An antibody Fv against a DUF1667 domain protein

An aspartate in a loop of the DUF1667 domain-containing protein from Thomasclavelia ramosa marks one edge of a site where acidic side chains flank a hydrophobic patch. Every structure here is predicted, and every binding outcome is computed from those structures rather than measured.

Target: MNDMEVIKLTCINCPLGCALEVRYIDEEYVVTGNRCIRGKKYALAEISNPTRILTTTIRVKNSPYMLSVKSNGGIAKDKIFECIQILKEIEVQAPISMNEIIVANILDSGIDIVATKSIGGDELYG

Starting Fv: VH: QVQLQQPGAELVKPGASVKVSCKASGYNIKVSYIYWVKQRPGQGLEWIGRILPVLDKINYNQKFKGKATLTVDKSSSTAYMQLSSLTSEDSAVYYCAIESLRLRYVLEYWGQGTSVTVSS VL: DIVMTQSQKFMSTSVGDRVSVTCKASQNLGNRVAWYQQKPGQSPKALIYSASNRFSGVPDRFTGSGSGTDFTLTISNVQSEDLAEYFCQQALTLPLTFGAGTKLELK

Computed backbone of the complex, before any changes:
């Protein structure tokens, strides 16, 4: 009888956007509304330890361009702001290759911040 | 040309406190953990603690909780370690060091060390 | 805490020799080991990270190897300026822990 805690989510893993419901029944979490296993896995992860991929930009020394970066895995939602506070203070120097690690193991998360594009030395001011 | 400048020596009395400075140049210390390490003669290296200035996050080795207090003055790019209730066992060389953003837990840049001598 | 053991406190060598400094960890580190050189009267200097990668400016005669629990720093063609103390360090977790050091001496 403990469906008083029906948690409703929208699956973000595919364009279908399934409306998911999570209930705690017989000491197990039961997911409904998913059309694929990915929706079920998403719902179970979200209720236990919500994480997000962080994306942002970082300053490049002597350049009008910013470097796009992302986390290479999920960062706990309650740590995203702190990660951004660190990243906004960072300045990188070109050249930078796509997928290059910019910050390793940010906040001891086990997750790296990596470049999502290359910036060559020829994209600098003078 | 990262440089970490520490005073060379401090002579202090038992029971007193000492505050060791570490001034960084050529590096933005706000975004990296600054580590402190103890080395006694004939003994290895002991990690004391670290501080991340941008978030004011501090981690202490449990052995040094209550002994060491870490602070940073971001405007002067200077980290400090205060040692309290000094005894002869605190006589050692103390280093500050900085890890690289691209590599965690590895101490890439080291200060020259401060020799703290506790004697009456 | 992870214990890092350097079983040899002293090693004697001659210029031109090849020497190996060993380090054993109390648990699996993967490749998360660093090596430091400390010359008399100086602070430690980082040599190797991730078990086998040299920091910029470190001569090619320094090579790191090993994984898991057994790690080695090898110095080929030893030079007089290599006479120093060498420390391994686990770079896996806090508290950071170091080996007790191995001092390389002239015969």
């Amino acid at each position: 009888m403990n469906d008083m805690e029906v948690i409703k989510l929208t699956c973000i893993n595919c364009p279908l956007g399934c409306a998911l419901e999570v209930r705690y029944i017989d000491e197990e979490y039961v997911v409904t509304g998913n059309r694929c296993i990915r929706g079920k896995k998403y719902a179970l992860a979200e209720i236990s330890n919500p994480t997000r991929i962080l994306t942002t930009t970082i300053r490049v020394k002597n350049s009008p361009y910013m470097l796009s970066v992302k986390s290479n895995g999920g960062i706990a939602k309650d740590k995203i702001f702190e990660c951004i506070q660190i990243l906004k203070e960072i300045e990188v120097q070109a050249p930078i290759s796509m997928n290059e690690i910019i910050v390793a193991n940010i906040l001891d998360s086990g997750i790296d911040i990596v470049a999502t594009k290359s910036i060559g030395g020829d994209e600098l001011y003078g | 040309q990262v440089q970490l400048q520490q005073p060379g020596a401090e002579l202090v009395k038992p029971g007193a406190s000492v505050k060791v400075s570490c001034k960084a140049s050529g590096y933005n210390i706000k975004v990296s953990y600054i580590y402190w390490v103890k080395q006694r003669p004939g003994q290895g290296l002991e990690w004391i603690g670290r501080i991340l200035p941008v978030l004011d996050k501090i981690n202490y080795n449990q052995k040094f909780k209550g002994k060491a207090t870490l602070t940073v003055d971001k405007s002067s790019s200077t980290a400090y370690m205060q040692l309290s209730s000094l005894t002869s066992e605190d006589s050692a060389v103390y280093y500050c060091a900085i890890e690289s953003l691209r590599l965690r837990y590895v101490l890439e840049y080291w200060g020259q060390g401060t020799s703290v001598t506790v004697s009456s | 805490d992870i214990v890092m053991t350097q079983s040899q406190k002293f090693m004697s060598t001659s210029v031109g020799d090849r020497v190996s400094v060993t380090c054993k960890a109390s648990q699996n580190l993967g490749n998360r080991v660093a090596w430091y050189q400390q010359k008399p009267g100086q602070s430690p200097k980082a040599l190797i990270y991730s078990a086998s990668n040299r920091f910029s400016g470190v001569p090619d005669r320094f090579t790191g190897s090993g994984s898991g629990t057994d790690f080695t720093l090898t110095i080929s063609n030893v030079q007089s300026e290599d006479l120093a103390e060498y420390f391994c360090q686990q770079a896996l977790t806090l508290p950071l822990t170091f080996g007790a050091g191995t001092k390389l001496e002239l015969k």

Numbering is sequential along each chain. The aspartate, target D108, meets VH R50 and Y105. CDR-H1 and CDR-H2 cover the target helix bearing E82, I86 and E89, while CDR-H3 lies along the strand from I102 to A104. Each trial is compared with the parent sequence, the best design so far.

Here VH V54I and VL P95L are examined. V54 rests on target I86, and P95 has no lasting contact. Predicted binding is enhanced, and both swaps are kept. I54 reaches target E89 as well as I86, while L95 stays clear of the target. The extra carbon may cover the helix better, although neither swap is tested alone.

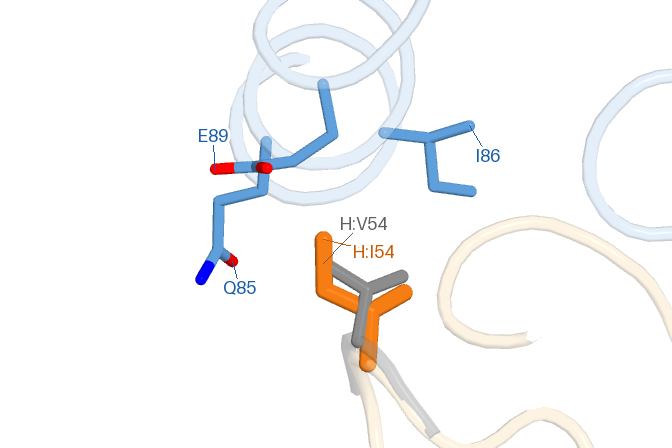
VH V54I beside target Q85, I86 and E89, with the old side chain gray, the new one orange and the target blue. In every panel, a dashed line is a polar contact in that particular model; some don't hold up in repeat predictions, and the text doesn't count them.

VH L52 grazes target I86 and L107, and I54 lies against I86 and E89. Introduce L52T and I54K and what you get is a predicted decline in binding. T52 loses touch, K54 lies on I86 and L107, and the salt bridge from VH K30 to target E89 disappears. A weakened hold on E89 may contribute. The parent sequence stands.

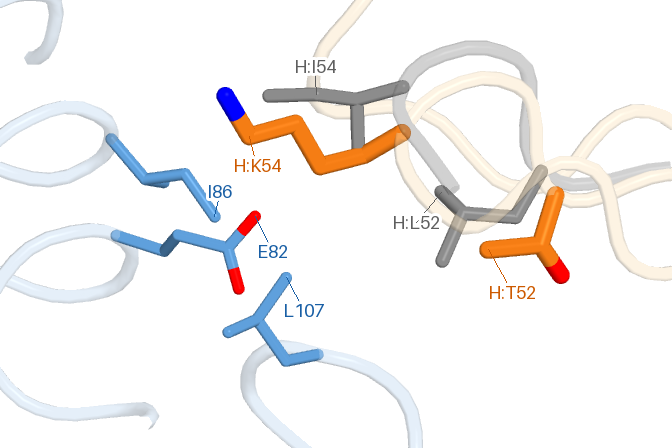
VH I54K and L52T near target E82, I86 and L107, with the old binder laid onto the new pose.

The binder is next changed by VH R104P. The arginine touches target N105, hydrogen-bonds to the G110 backbone and pairs with D112. What follows for predicted binding is enhancement, and the swap is kept. P104 sits against target A104 and N105, and VH R102 gains a hydrogen bond to the target I101 backbone. Proline restricts backbone motion, so it may hold CDR-H3 in a shape worth more than the lost salt bridge.

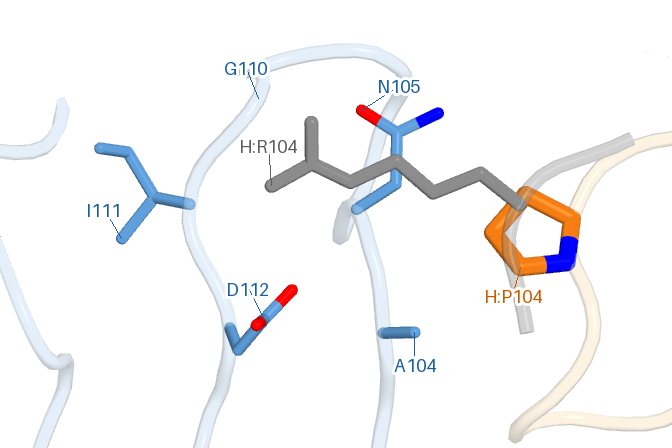
VH R104P with target A104, N105, G110 and D112.

VH V31 contacts target I86, E89 and I90, and I54 contacts Q85, I86 and E89. V31I with I54F, compared with the parent sequence, produces far looser predicted binding and is dropped. I31 retains only I86, and F54 lies on E82, I86 and L107. Both have left E89, suggesting that together they are too bulky to keep their seats on the helix.

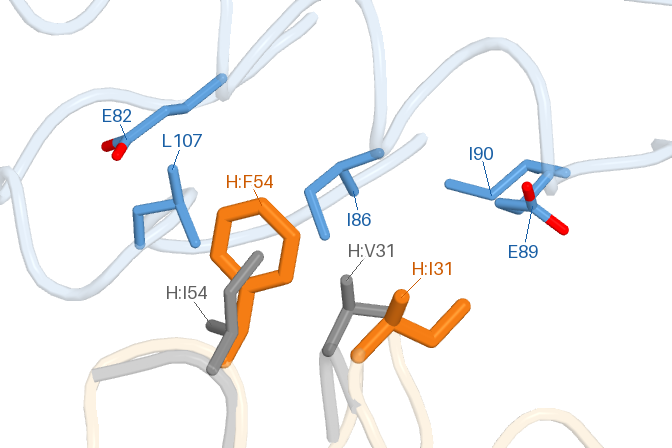
VH I54F and V31I near target E82, I86, E89, I90 and L107, with the old binder laid onto the new pose.

VH K30 pairs with target E89, and Y105 hydrogen-bonds to N105 and D108. The binder bearing K30L and Y105R is predicted to stick worse than the parent sequence and is set aside. R105 forms a salt bridge with D108, but L30 finds no partner. The new charge pair apparently cannot repay the loss of the lysine's bridge and the tyrosine's bond to N105.

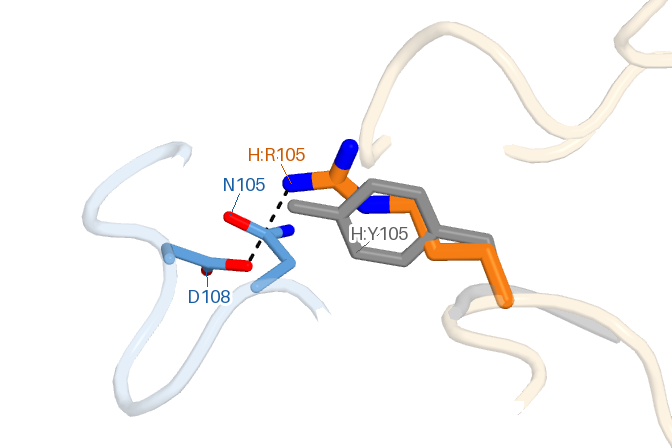
VH Y105R facing target N105 and D108.

Here VL N53S and L94Y are examined, at positions with no persistent target contact. Predicted binding is enhanced, and both join the parent sequence. S53 remains apart, Y94 just brushes target D108, and VH K57 regains contacts with E82 and L107 that lapsed with R104P. A subtle settling of the pose is possible, but such sparse contacts do not explain the gain.

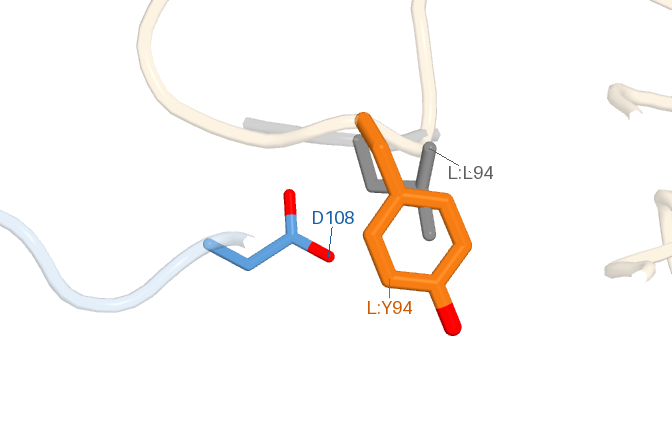
VL L94Y near target D108.

VH L101 presses on target I90 and shares a backbone hydrogen bond with A104. Introduce L101D and what you get is a steep decline in predicted binding, so leucine stays. The variant cannot be placed reliably on the target, leaving its contacts unknown. The likely cost is stripping water from a carboxylate in hydrophobic surroundings.

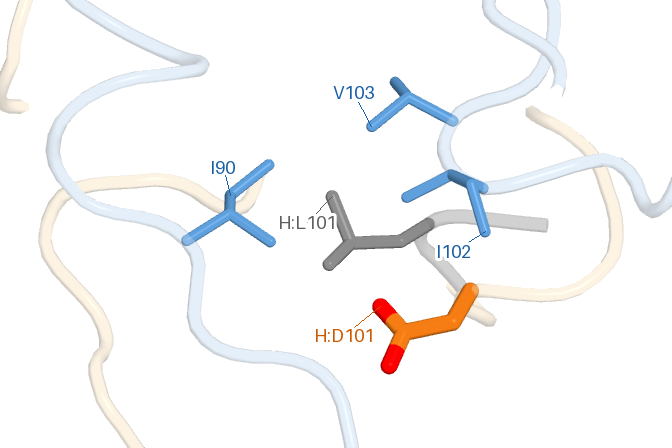
VH L101D near target I90, I102 and V103, with the variant laid onto the earlier design's pose.

The binder is changed by VH N28W and K57R. N28 hydrogen-bonds to the target E89 backbone, while K57 pairs with E82 and touches L107, close to the like-charged K79. What follows for predicted binding is impairment, and neither swap is kept. W28 leans on E89 without the hydrogen bond, and R57 trades E82 for D108 while remaining near K79. Losing a polar anchor at each end of the helix may be responsible.

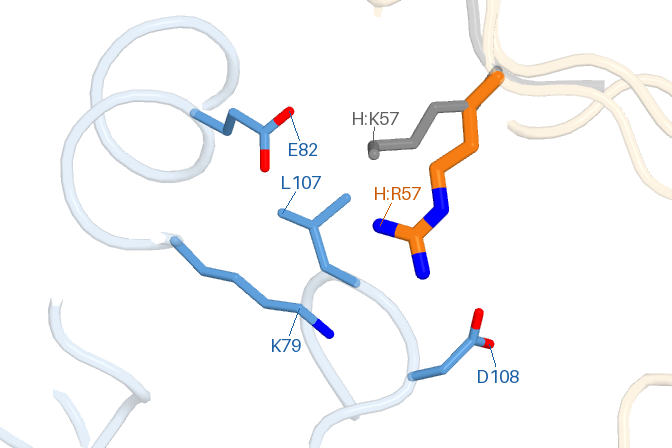
VH K57R among target K79, E82, L107 and D108.

VH Y33 skims target D108, and L101 lies on I90. Y33K with L101E, compared with the parent sequence, produces far looser predicted binding and is discarded. K33 only grazes target N105 and D108. E101 keeps the backbone bond to A104 but loses I90. Together with L101D, this suggests that the position needs a nonpolar side chain as well as its backbone bond, though K33 may share the blame.

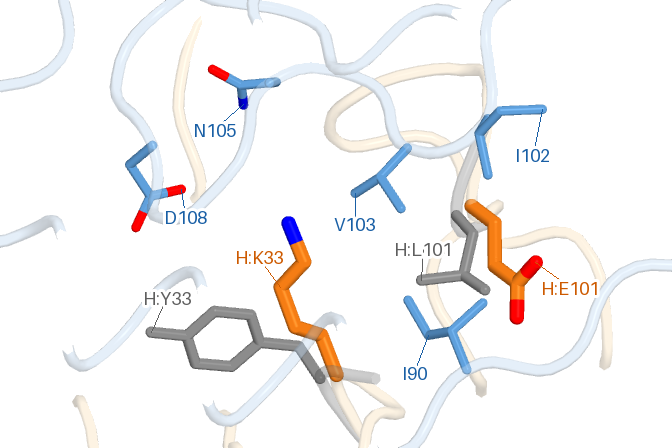
VH L101E and Y33K with target I90, I102, V103, N105 and D108.

VH R50 pairs with target D108, and P104 rests on A104 and N105. The binder bearing R50T and P104R is predicted to stick worse than the parent sequence, which is retained. T50 makes no lasting contact. R104 takes over the bridge to D108 and bonds to the N105 backbone, but VH L55 slips off target Q85 and I86. The result fits the earlier preference for proline, although removing R50 may also matter.

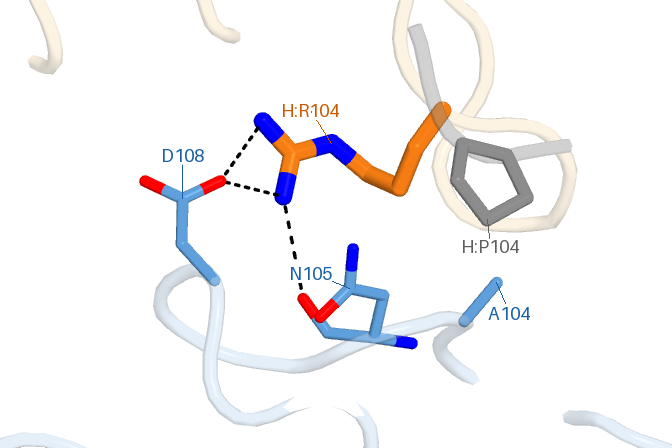
VH P104R with target A104, N105 and D108.

Here VH K30N and R50K are examined, replacing the partners of target E89 and D108 respectively. Predicted binding is diminished, and the parent sequence holds. K50 preserves the bridge to D108, whereas N30 loses E89 and VH V31 leaves I86. As with K30L, the missing charge at position 30 is a plausible cause, though lysine may also be a poorer partner for D108 than arginine.

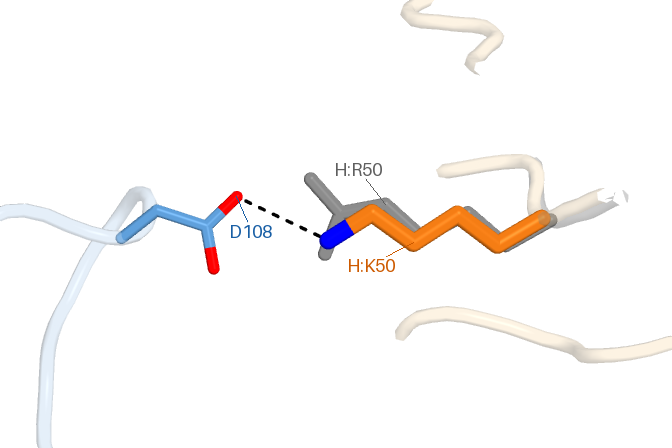
VH R50K facing target D108.

VH L55 spans target E82, Q85, I86 and L107, while Y105 both lies against and hydrogen-bonds to N105 and D108. Introduce L55F and Y105Q and what you get is a predicted decline in binding, so neither is adopted. F55 keeps the leucine's neighbours, but Q105 hardly reaches its own, and VH K57 loses E82 and L107. Glutamine probably cannot replace the tyrosine's ring and hydroxyl, and F55 may also disturb K57.

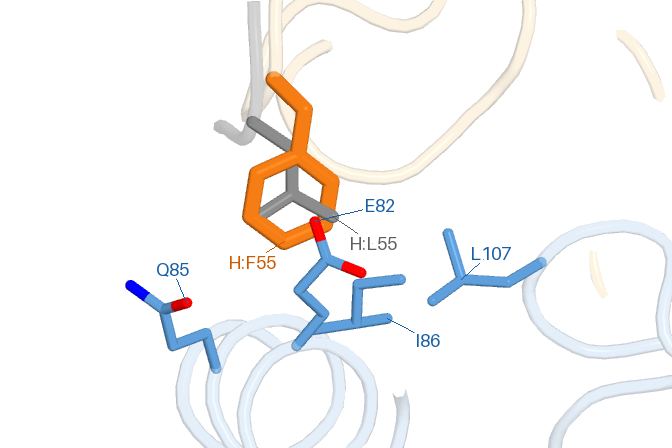
VH L55F against target E82, Q85, I86 and L107.

The binder is changed by VH L52Y and R102V. L52 lightly touches target I86 and L107, while R102 pairs with E100, bonds to the I101 backbone and lies on I102. What follows for predicted binding is impairment, and the pair is dropped. Y52 settles on I86, but VH L55 loses Q85, I86 and L107, perhaps crowded out by the ring. V102 touches only I101, lacking arginine's reach and charge.

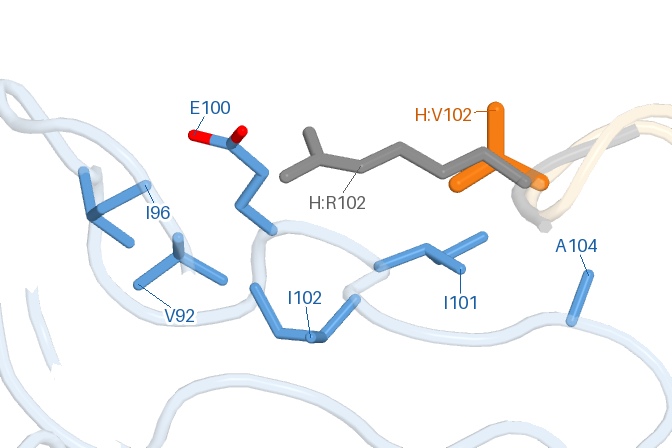
VH R102V near target E100, I101 and I102.

VH I54 lies on target I86 and E89, and L103 grazes A104. I54R with L103I, compared with the parent sequence, produces roughly equivalent predicted binding, so the parent stays. R54 covers Q85, I86 and E89 and forms a bridge to E89, while I103 remains marginal. That gain may be offset as VH V31 leaves target I86 and VH K57 leaves L107.

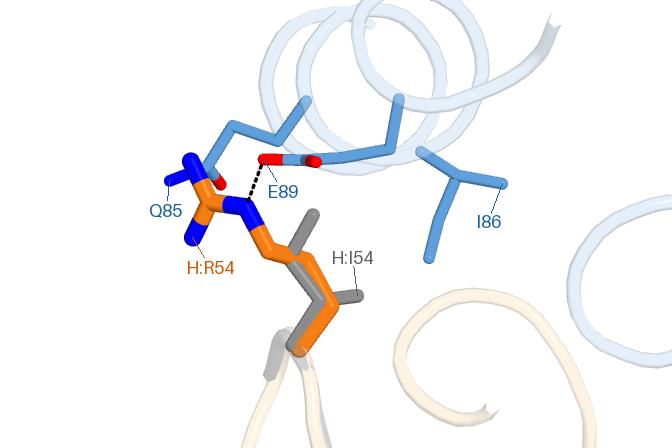
VH I54R beside target Q85, I86 and E89.

The best design carries VH V54I and R104P with VL N53S, L94Y and P95L. Its interface is modelled with confidence, and it is predicted to bind far better than the starting Fv.

Final Fv: VH: QVQLQQPGAELVKPGASVKVSCKASGYNIKVSYIYWVKQRPGQGLEWIGRILPILDKINYNQKFKGKATLTVDKSSSTAYMQLSSLTSEDSAVYYCAIESLRLPYVLEYWGQGTSVTVSS VL: DIVMTQSQKFMSTSVGDRVSVTCKASQNLGNRVAWYQQKPGQSPKALIYSASSRFSGVPDRFTGSGSGTDFTLTISNVQSEDLAEYFCQQALTYLLTFGAGTKLELK

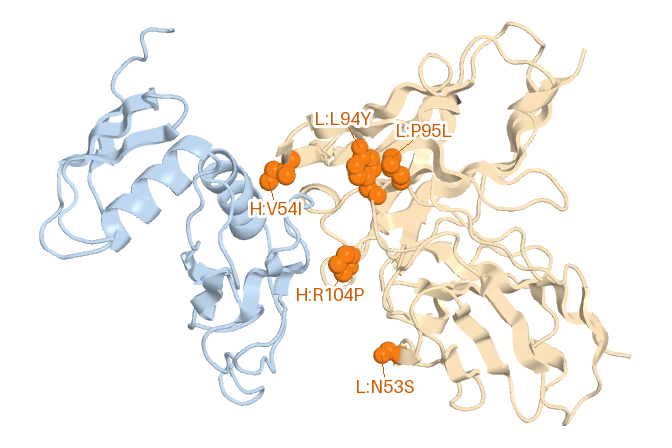
The whole final complex, with the target pale blue, the binder pale orange and side chains that differ from the start as orange spheres.

Against this target, the predictions favor a nonpolar centre bordered by well-placed polar partners. The clearest preferences are at VH 101, where leucine covers target I90 and acids should be avoided, and at VH 104, where proline beside target A104 and N105 does better than arginine. On the helix they favor aliphatic VH V31, I54 and L55 around target I86. Arginine appears tolerable at 54, but every variant with a new aromatic ring at VH 52, 54 or 55 fares worse.

At the border, the predictions favor keeping VH N28 and K30 at target E89, K57 at E82, R102 at E100, and R50 and Y105 at D108, though this evidence comes from paired swaps. The three VL swaps are worth retaining, with their individual roles unresolved. A new salt bridge alone is a poor guide, since it brings no predicted gain in the variants that give up established contacts along the way.